A phenylalanine on one of the target's helices formed the most distinctive feature of this site, an aromatic surface set beside a strand of alternating acidic and hydrophobic residues. The target was a nucleotidyltransferase domain-containing protein from an unclassified Streptomyces, possibly just one domain of it, and the binder was a nanobody. All structures and changes in binding were computed, with nothing measured in the lab.

Target: MIRNVRIPSWLSSLLREAIFDFLGSTHCVEIFFFGSITRTAADQNGDVDILVIYEEGALKLAHAFCSHLRSLTTHPPLDVIALSRQEERETSFVAIVGAKRFWPPP

Starting nanobody: QVQLVQSGGGLVQAGGSLRLSCAASVRMDSIYIMGWYRQAPGKQRELVADIISDGSPDYADSGKGRFTISRDNAKNTVYLQMNRLKPEDTAVYYCHAIQRNSLGSLAWGQGTQVTVSS

Structure prediction before any mutation:
Amino acid sequence: MIRNVRIPSWLSSLLREAIFDFLGSTHCVEIFFFGSITRTAADQNGDVDILVIYEEGALKLAHAFCSHLRSLTTHPPLDVIALSRQEERETSFVAIVGAKRFWPPP
Amino acid sequence: QVQLVQSGGGLVQAGGSLRLSCAASVRMDSIYIMGWYRQAPGKQRELVADIISDGSPDYADSGKGRFTISRDNAKNTVYLQMNRLKPEDTAVYYCHAIQRNSLGSLAWGQGTQVTVSS
């Protein structure tokens, strides 16, 4: 079955390395892609939209991690939205925008 | 964190119309999604309508065909036009916004009461 998220392997590797280096073995966040990268393969100059969902007690770590993500690359830029788990439950953002899970792997 | 200020609402007879407004404290180009939820007494908060940064609207089935969401980027404001109102539309309506690259991505407005009398 073809995967729903088609991101470049260099970006996938960069993100996995950042997760490992920054978060280690902690499982306090989930990471999703949304926006144009999940719906079309043609927008090479668009920003990459990333959603980070964090556990309630991990706010400071999540904010630091999100700042780190935004510094990983400038072309394409990474635009980050951060929601706590409760905020995701309140808004169903993943479902509404058709976000696709990157981390932890499905 | 973005601040959201709601206006509009009130009491209206069934079949009537209302327009809700929600003004953001930041430019619309930093907001990815903005719209309304509503909550009737004893019920869970439910989506009414959203507008995504590309201008695409999304409507819950309950208001589809009767409600229209629009935005005015110059005023950093979104509008919900509600027509052919029914008593079932009675609720507190909450504006929300999800902002990119912000310490607090999600923000909620203060809420406004909409009451539709039969």

Numbering runs sequentially along each chain and follows no antibody scheme. In the starting model, the nanobody's Tyr32, Ile33 and Ile98 gathered around that phenylalanine, the target's Phe93, while CDR3 lay along the target strand from Asp79 to Ala82. Each round mutated the template, meaning the best design so far, and was compared with it.

## Round 1: L106W

L106W in CDR3 made the modelled interaction far weaker. The leucine had rested against the target's helical Glu87 and Thr91, whereas the tryptophan variant could not be placed with confidence. An indole ring may be too bulky for this spot.

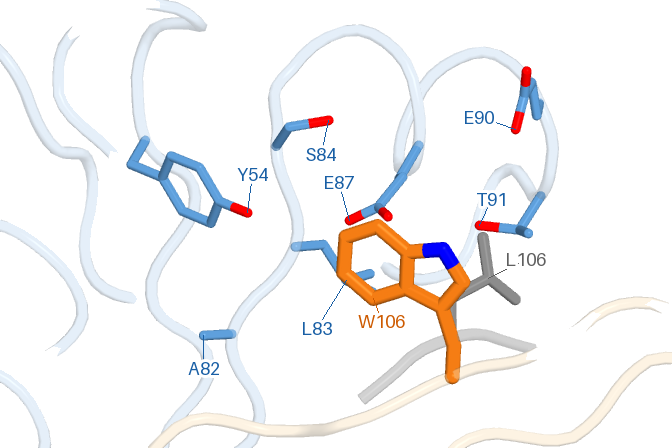
L106W laid onto the earlier design's pose near target Glu87 and Thr91, with the old side chain gray, the new one orange and target residues blue. Each close-up shows one of several predicted models, with close polar atoms joined by dashes; only those that persist from model to model count as bonds in the text.

## Round 2: I98M

I98M, also in CDR3, ranked far worse. Ile98 had made hydrophobic contact with the target's Ile81 and Phe93, and with methionine no reliable binding mode emerged. Methionine is also nonpolar, so the loss of a compact, branched shape was the likelier cause.

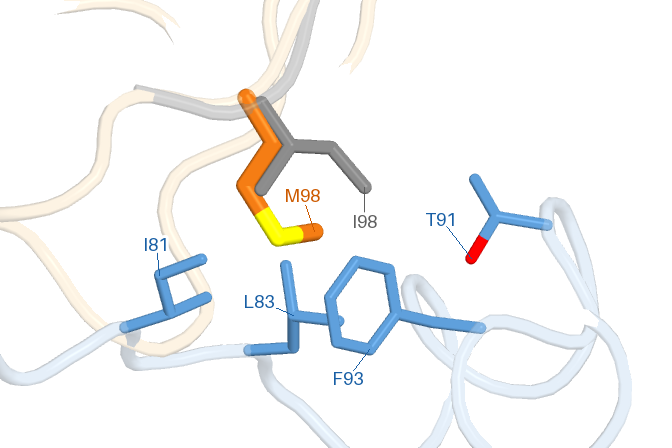
I98M laid onto the earlier design's pose, beside target Ile81, Leu83 and Phe93.

## Round 3: S105Y

S105Y was predicted to be strongly deleterious. This CDR3 serine had hydrogen-bonded to the backbone of the target's Ala82, and the tyrosine left the complex poorly defined. A side chain so close to the strand probably had little room to grow.

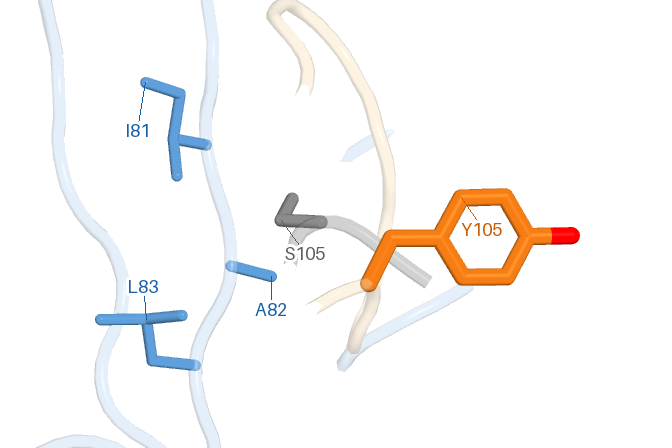
S105Y next to target Ile81, Ala82 and Leu83.

## Round 4: Y32L

Y32L in CDR1 was far inferior by the score. Tyr32 had spanned a hydrophobic patch formed by the target's Phe34, Ile81, Phe93 and Val97. The leucine variant found no convincing placement, perhaps because it lacked the ring's reach and flat face.

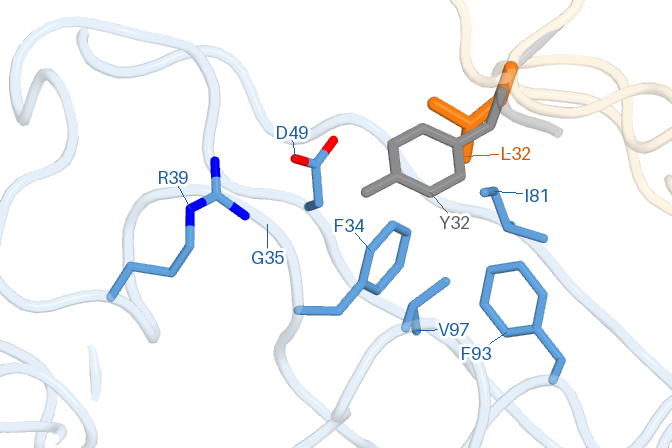
Y32L with target Phe34, Ile81, Phe93 and Val97.

## Round 5: Y32A

With Y32A, the modelled interaction again became much weaker. A methyl group could hardly cover the patch that the tyrosine had occupied, and the nanobody's position on the target became uncertain.

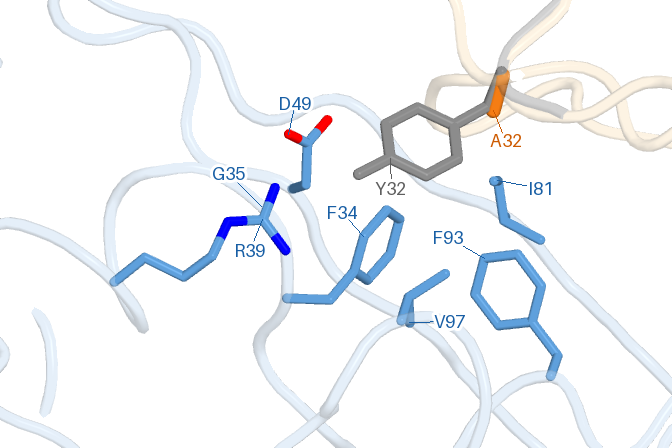
Y32A laid onto the earlier design's pose, among target Phe34, Ile81, Phe93 and Val97.

## Round 6: N101Y

N101Y in CDR3 ranked far below the template. Asn101 had leaned on the target's Arg70 and hydrogen-bonded to Asp79 and the Val80 backbone, while its own backbone also paired with Val80. Tyrosine gave no dependable complex, presumably because a large ring could not replace a small amide that both donates and accepts hydrogen bonds.

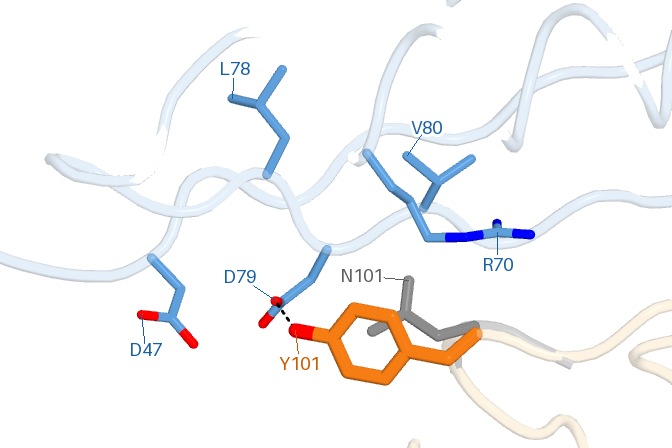
N101Y near target Arg70, Asp79 and Val80.

## Round 7: D50A

D50A in CDR2 was predicted to be beneficial, and the variant became the template. Asp50 had only grazed the target's Ile96, and alanine made no consistent contact at all. No new interaction explained the gain, though removing a carboxylate from beside a hydrophobic residue may have lowered the cost of shedding water.

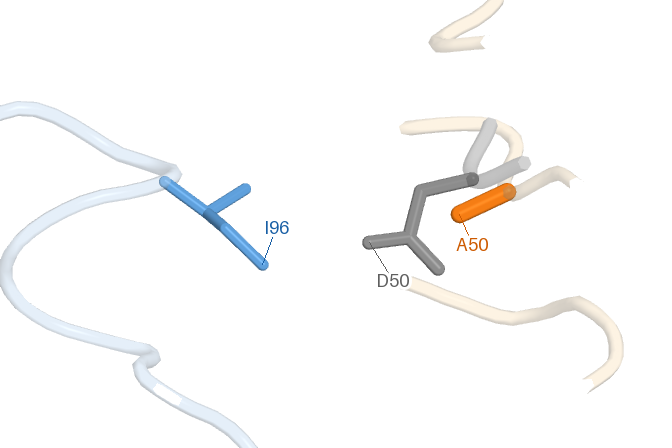
D50A beside target Ile96.

## Round 8: L103P and G104S

L103P and G104S, made together in CDR3, strengthened the modelled interaction, and both were carried forward. Leu103 had packed against the target's His63, which proline only brushed. Neither glycine nor serine at 104 engaged the target steadily. Both mutations restrict the backbone and might have stiffened the loop, but their contributions could not be separated.

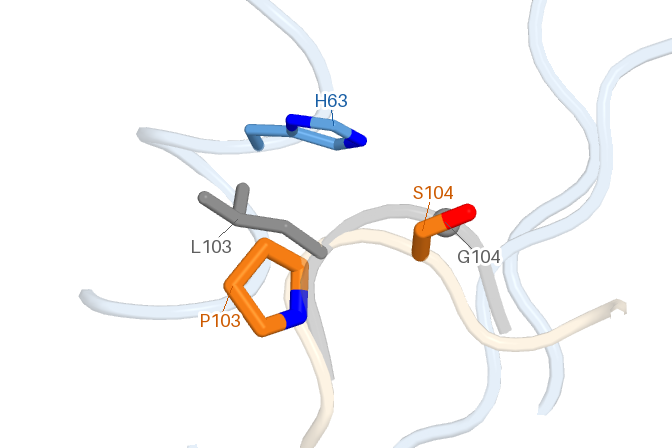
L103P and G104S near target His63.

## Round 9: S105R

For S105R, the predicted effect was severely deleterious. The serine had bonded to the backbone of the target's Ala82, while the arginine variant had no well-defined pose. Arginine can donate hydrogen bonds too, so its size was the suspected obstacle, as with tyrosine.

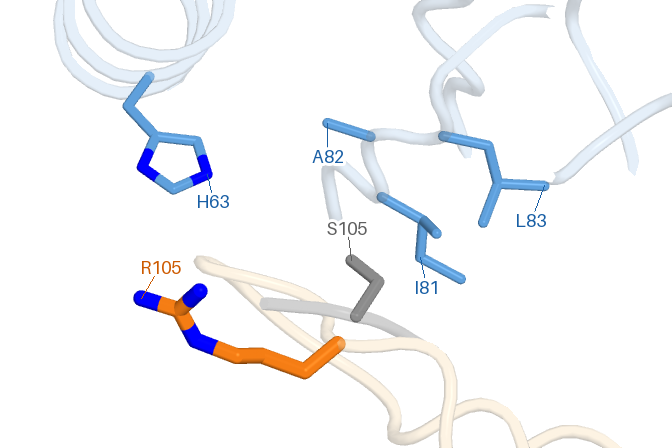
S105R with target His63, Ile81, Ala82 and Leu83.

## Round 10: Y32F and I98F

The pair Y32F and I98F ranked far worse. Phe32 kept the target's Phe34, Phe93 and Val97 but lost Ile81. Phe98 also left Ile81, lying against Leu83, Thr91 and Phe93, and the nanobody's Ser105 picked up a contact with Ile81. The hydrophobic cluster seemed to have rearranged unfavorably, although this round alone could not apportion the loss.

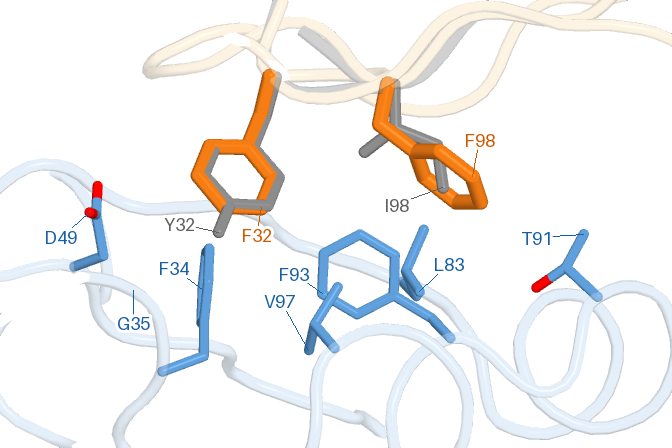
Y32F and I98F among target Phe34, Leu83, Thr91, Phe93 and Val97.

## Round 11: Y32L

On the updated template, Y32L once more left the modelled interaction far weaker. Tyrosine had covered the same hydrophobic target patch, and leucine again yielded no trustworthy complex. The mutations adopted since round 4 had not made the ring dispensable.

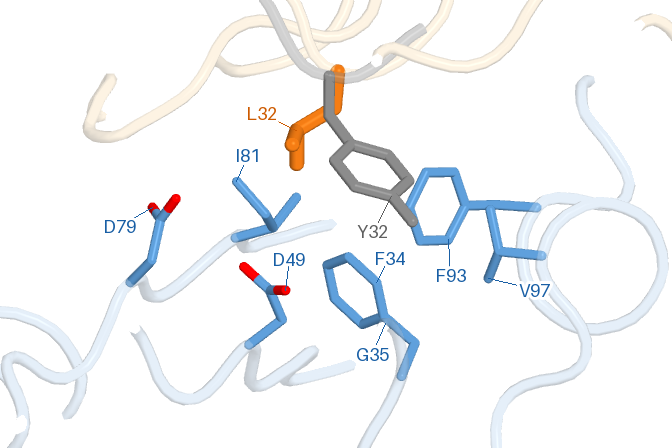
Y32L near target Phe34, Ile81, Phe93 and Val97.

## Round 12: Y32F

Y32F alone was inferior by the score, though less drastically than leucine. Phenylalanine kept the tyrosine's packing on the target's Phe34, Ile81, Phe93 and Val97, so the contacts did not explain the drop. The missing hydroxyl evidently had some role. The larger loss in round 10 suggested that I98F had added a cost of its own.

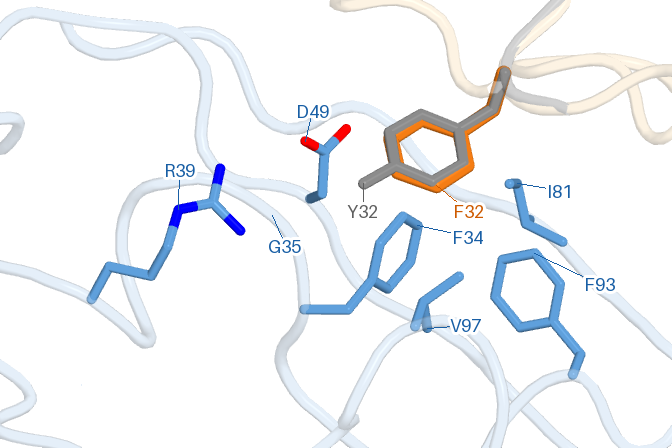
Y32F with target Phe34, Ile81, Phe93 and Val97.

## Round 13: A50D and R100K

A50D combined with R100K ranked much worse. Ala50 had stayed clear of the target, while Arg100 in CDR3 had formed salt bridges with the target's Asp49 and Asp79 and packed on Asp79 and Ile81. The double mutant could not be positioned reliably. Lysine keeps the charge but lacks the broad guanidinium group suited to bridging carboxylates. Because the less favorable Asp50 returned too, lysine's share remained unknown.

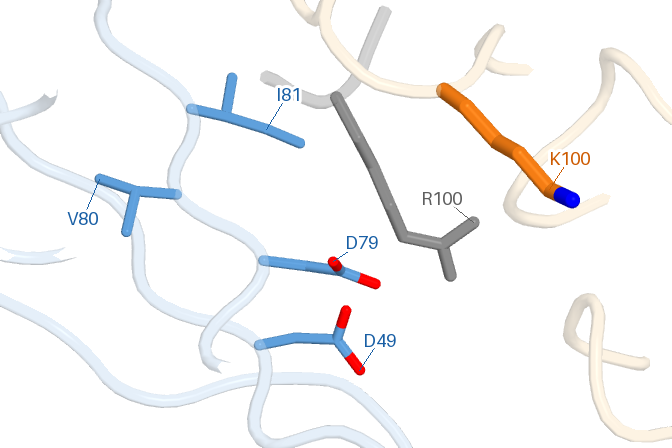
R100K near target Asp49, Asp79 and Ile81.

## Round 14: R100N

R100N greatly weakened the modelled interaction. The salt bridges disappeared, leaving the short, neutral asparagine in only glancing contact with the target's Asp79, Val80 and Ile81. The nanobody's framework Trp108 also lost its packing on the target's Thr91. Arginine's charge and reach appeared to help seat the wider interface.

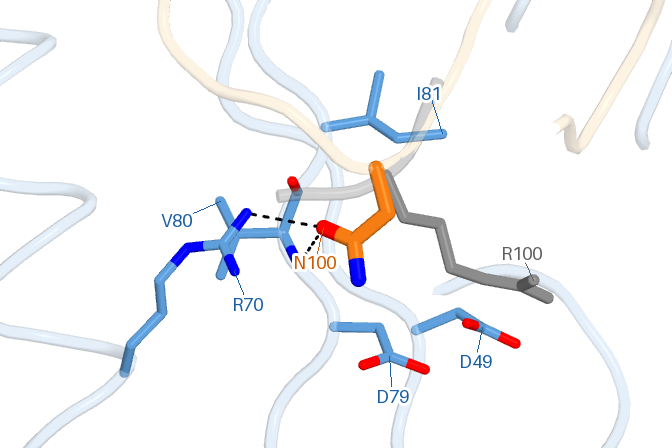
R100N with target Asp49, Asp79, Val80 and Ile81.

## Round 15: I98L

I98L was predicted to be deleterious. Leucine kept the isoleucine's contacts with the target's Ile81 and Phe93 and added Leu83, and the nanobody's Ser105 came against Ile81. More contact did not bring a better rank. Taken with methionine and phenylalanine, this hinted at a preference for isoleucine's branching close to the backbone.

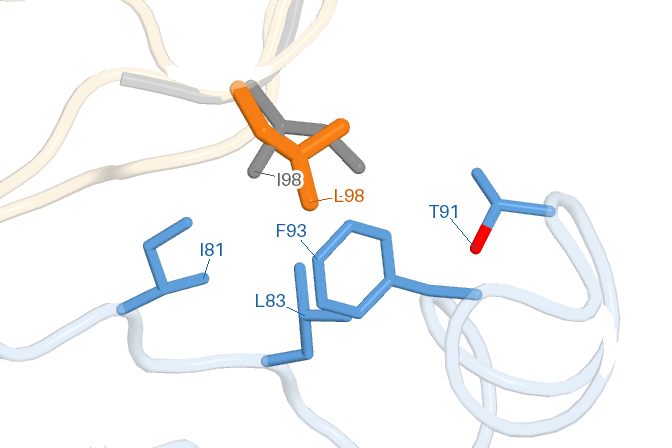
I98L among target Ile81, Leu83 and Phe93.

## Round 16: D58N

D58N in CDR2 was superior by the score and entered the template. Aspartate and asparagine both made only marginal contact with the target's Ile96, so packing offered no explanation. As with D50A, a negative charge had been removed near that hydrophobic residue, which may have been the benefit.

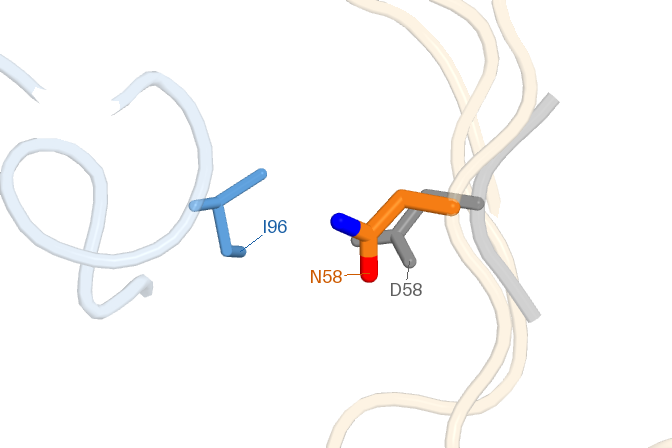
D58N beside target Ile96.

## Round 17: L106I

L106I ranked worse. Leucine had touched the target's Glu87 and Thr91, while isoleucine kept Glu87 but traded Thr91 for Leu83. A backbone hydrogen bond between the nanobody's Pro103 and the target's His63, present in the template by then, was also lost. Moving the branch point probably shifted the loop.

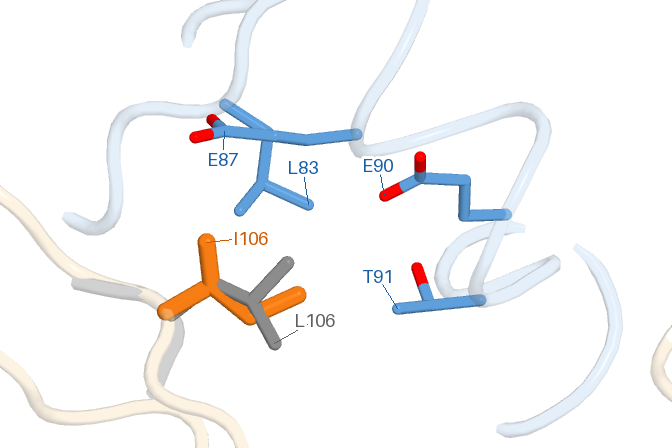
L106I near target Leu83, Glu87 and Thr91.

## The resulting design

The best design was the template from round 16, carrying D50A, D58N, L103P and G104S. It ranked far better than the starting nanobody, and its interface was predicted with confidence.

Final nanobody: QVQLVQSGGGLVQAGGSLRLSCAASVRMDSIYIMGWYRQAPGKQRELVAAIISDGSPNYADSGKGRFTISRDNAKNTVYLQMNRLKPEDTAVYYCHAIQRNSPSSLAWGQGTQVTVSS

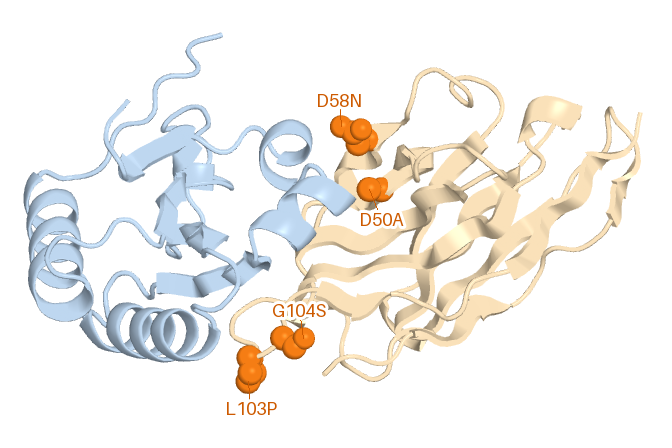
The whole final complex, with the target pale blue, the nanobody pale orange and the side chains that differ from the start as orange spheres.

## What the target wants

The predictions favored a closely fitted hydrophobic core. The nanobody's position 32 preferred tyrosine over the target's Phe34, Ile81, Phe93 and Val97, and position 98 preferred isoleucine against Ile81, Leu83 and Phe93. Leucine suited position 106, beside the target's Glu87 and Thr91. The nanobody's Ile33 also met Phe93, its Tyr37 and Trp108 met Thr91, and its Leu47 met Ile96, though none of these was varied.

Along the target's strand, the models favored arginine at nanobody position 100 for Asp49 and Asp79, asparagine at 101 for Arg70, Asp79 and the Val80 backbone, and serine at 105 for the Ala82 backbone. The predicted gains came from the margins, with neutral residues at 50 and 58 near the target's Ile96 and the proline and serine pair at 103 and 104. The predictions argued against aspartates near Ile96, bulky replacements at 101, 105 or 106, a short neutral residue at 100, and even conservative swaps at 32, 98 and 106.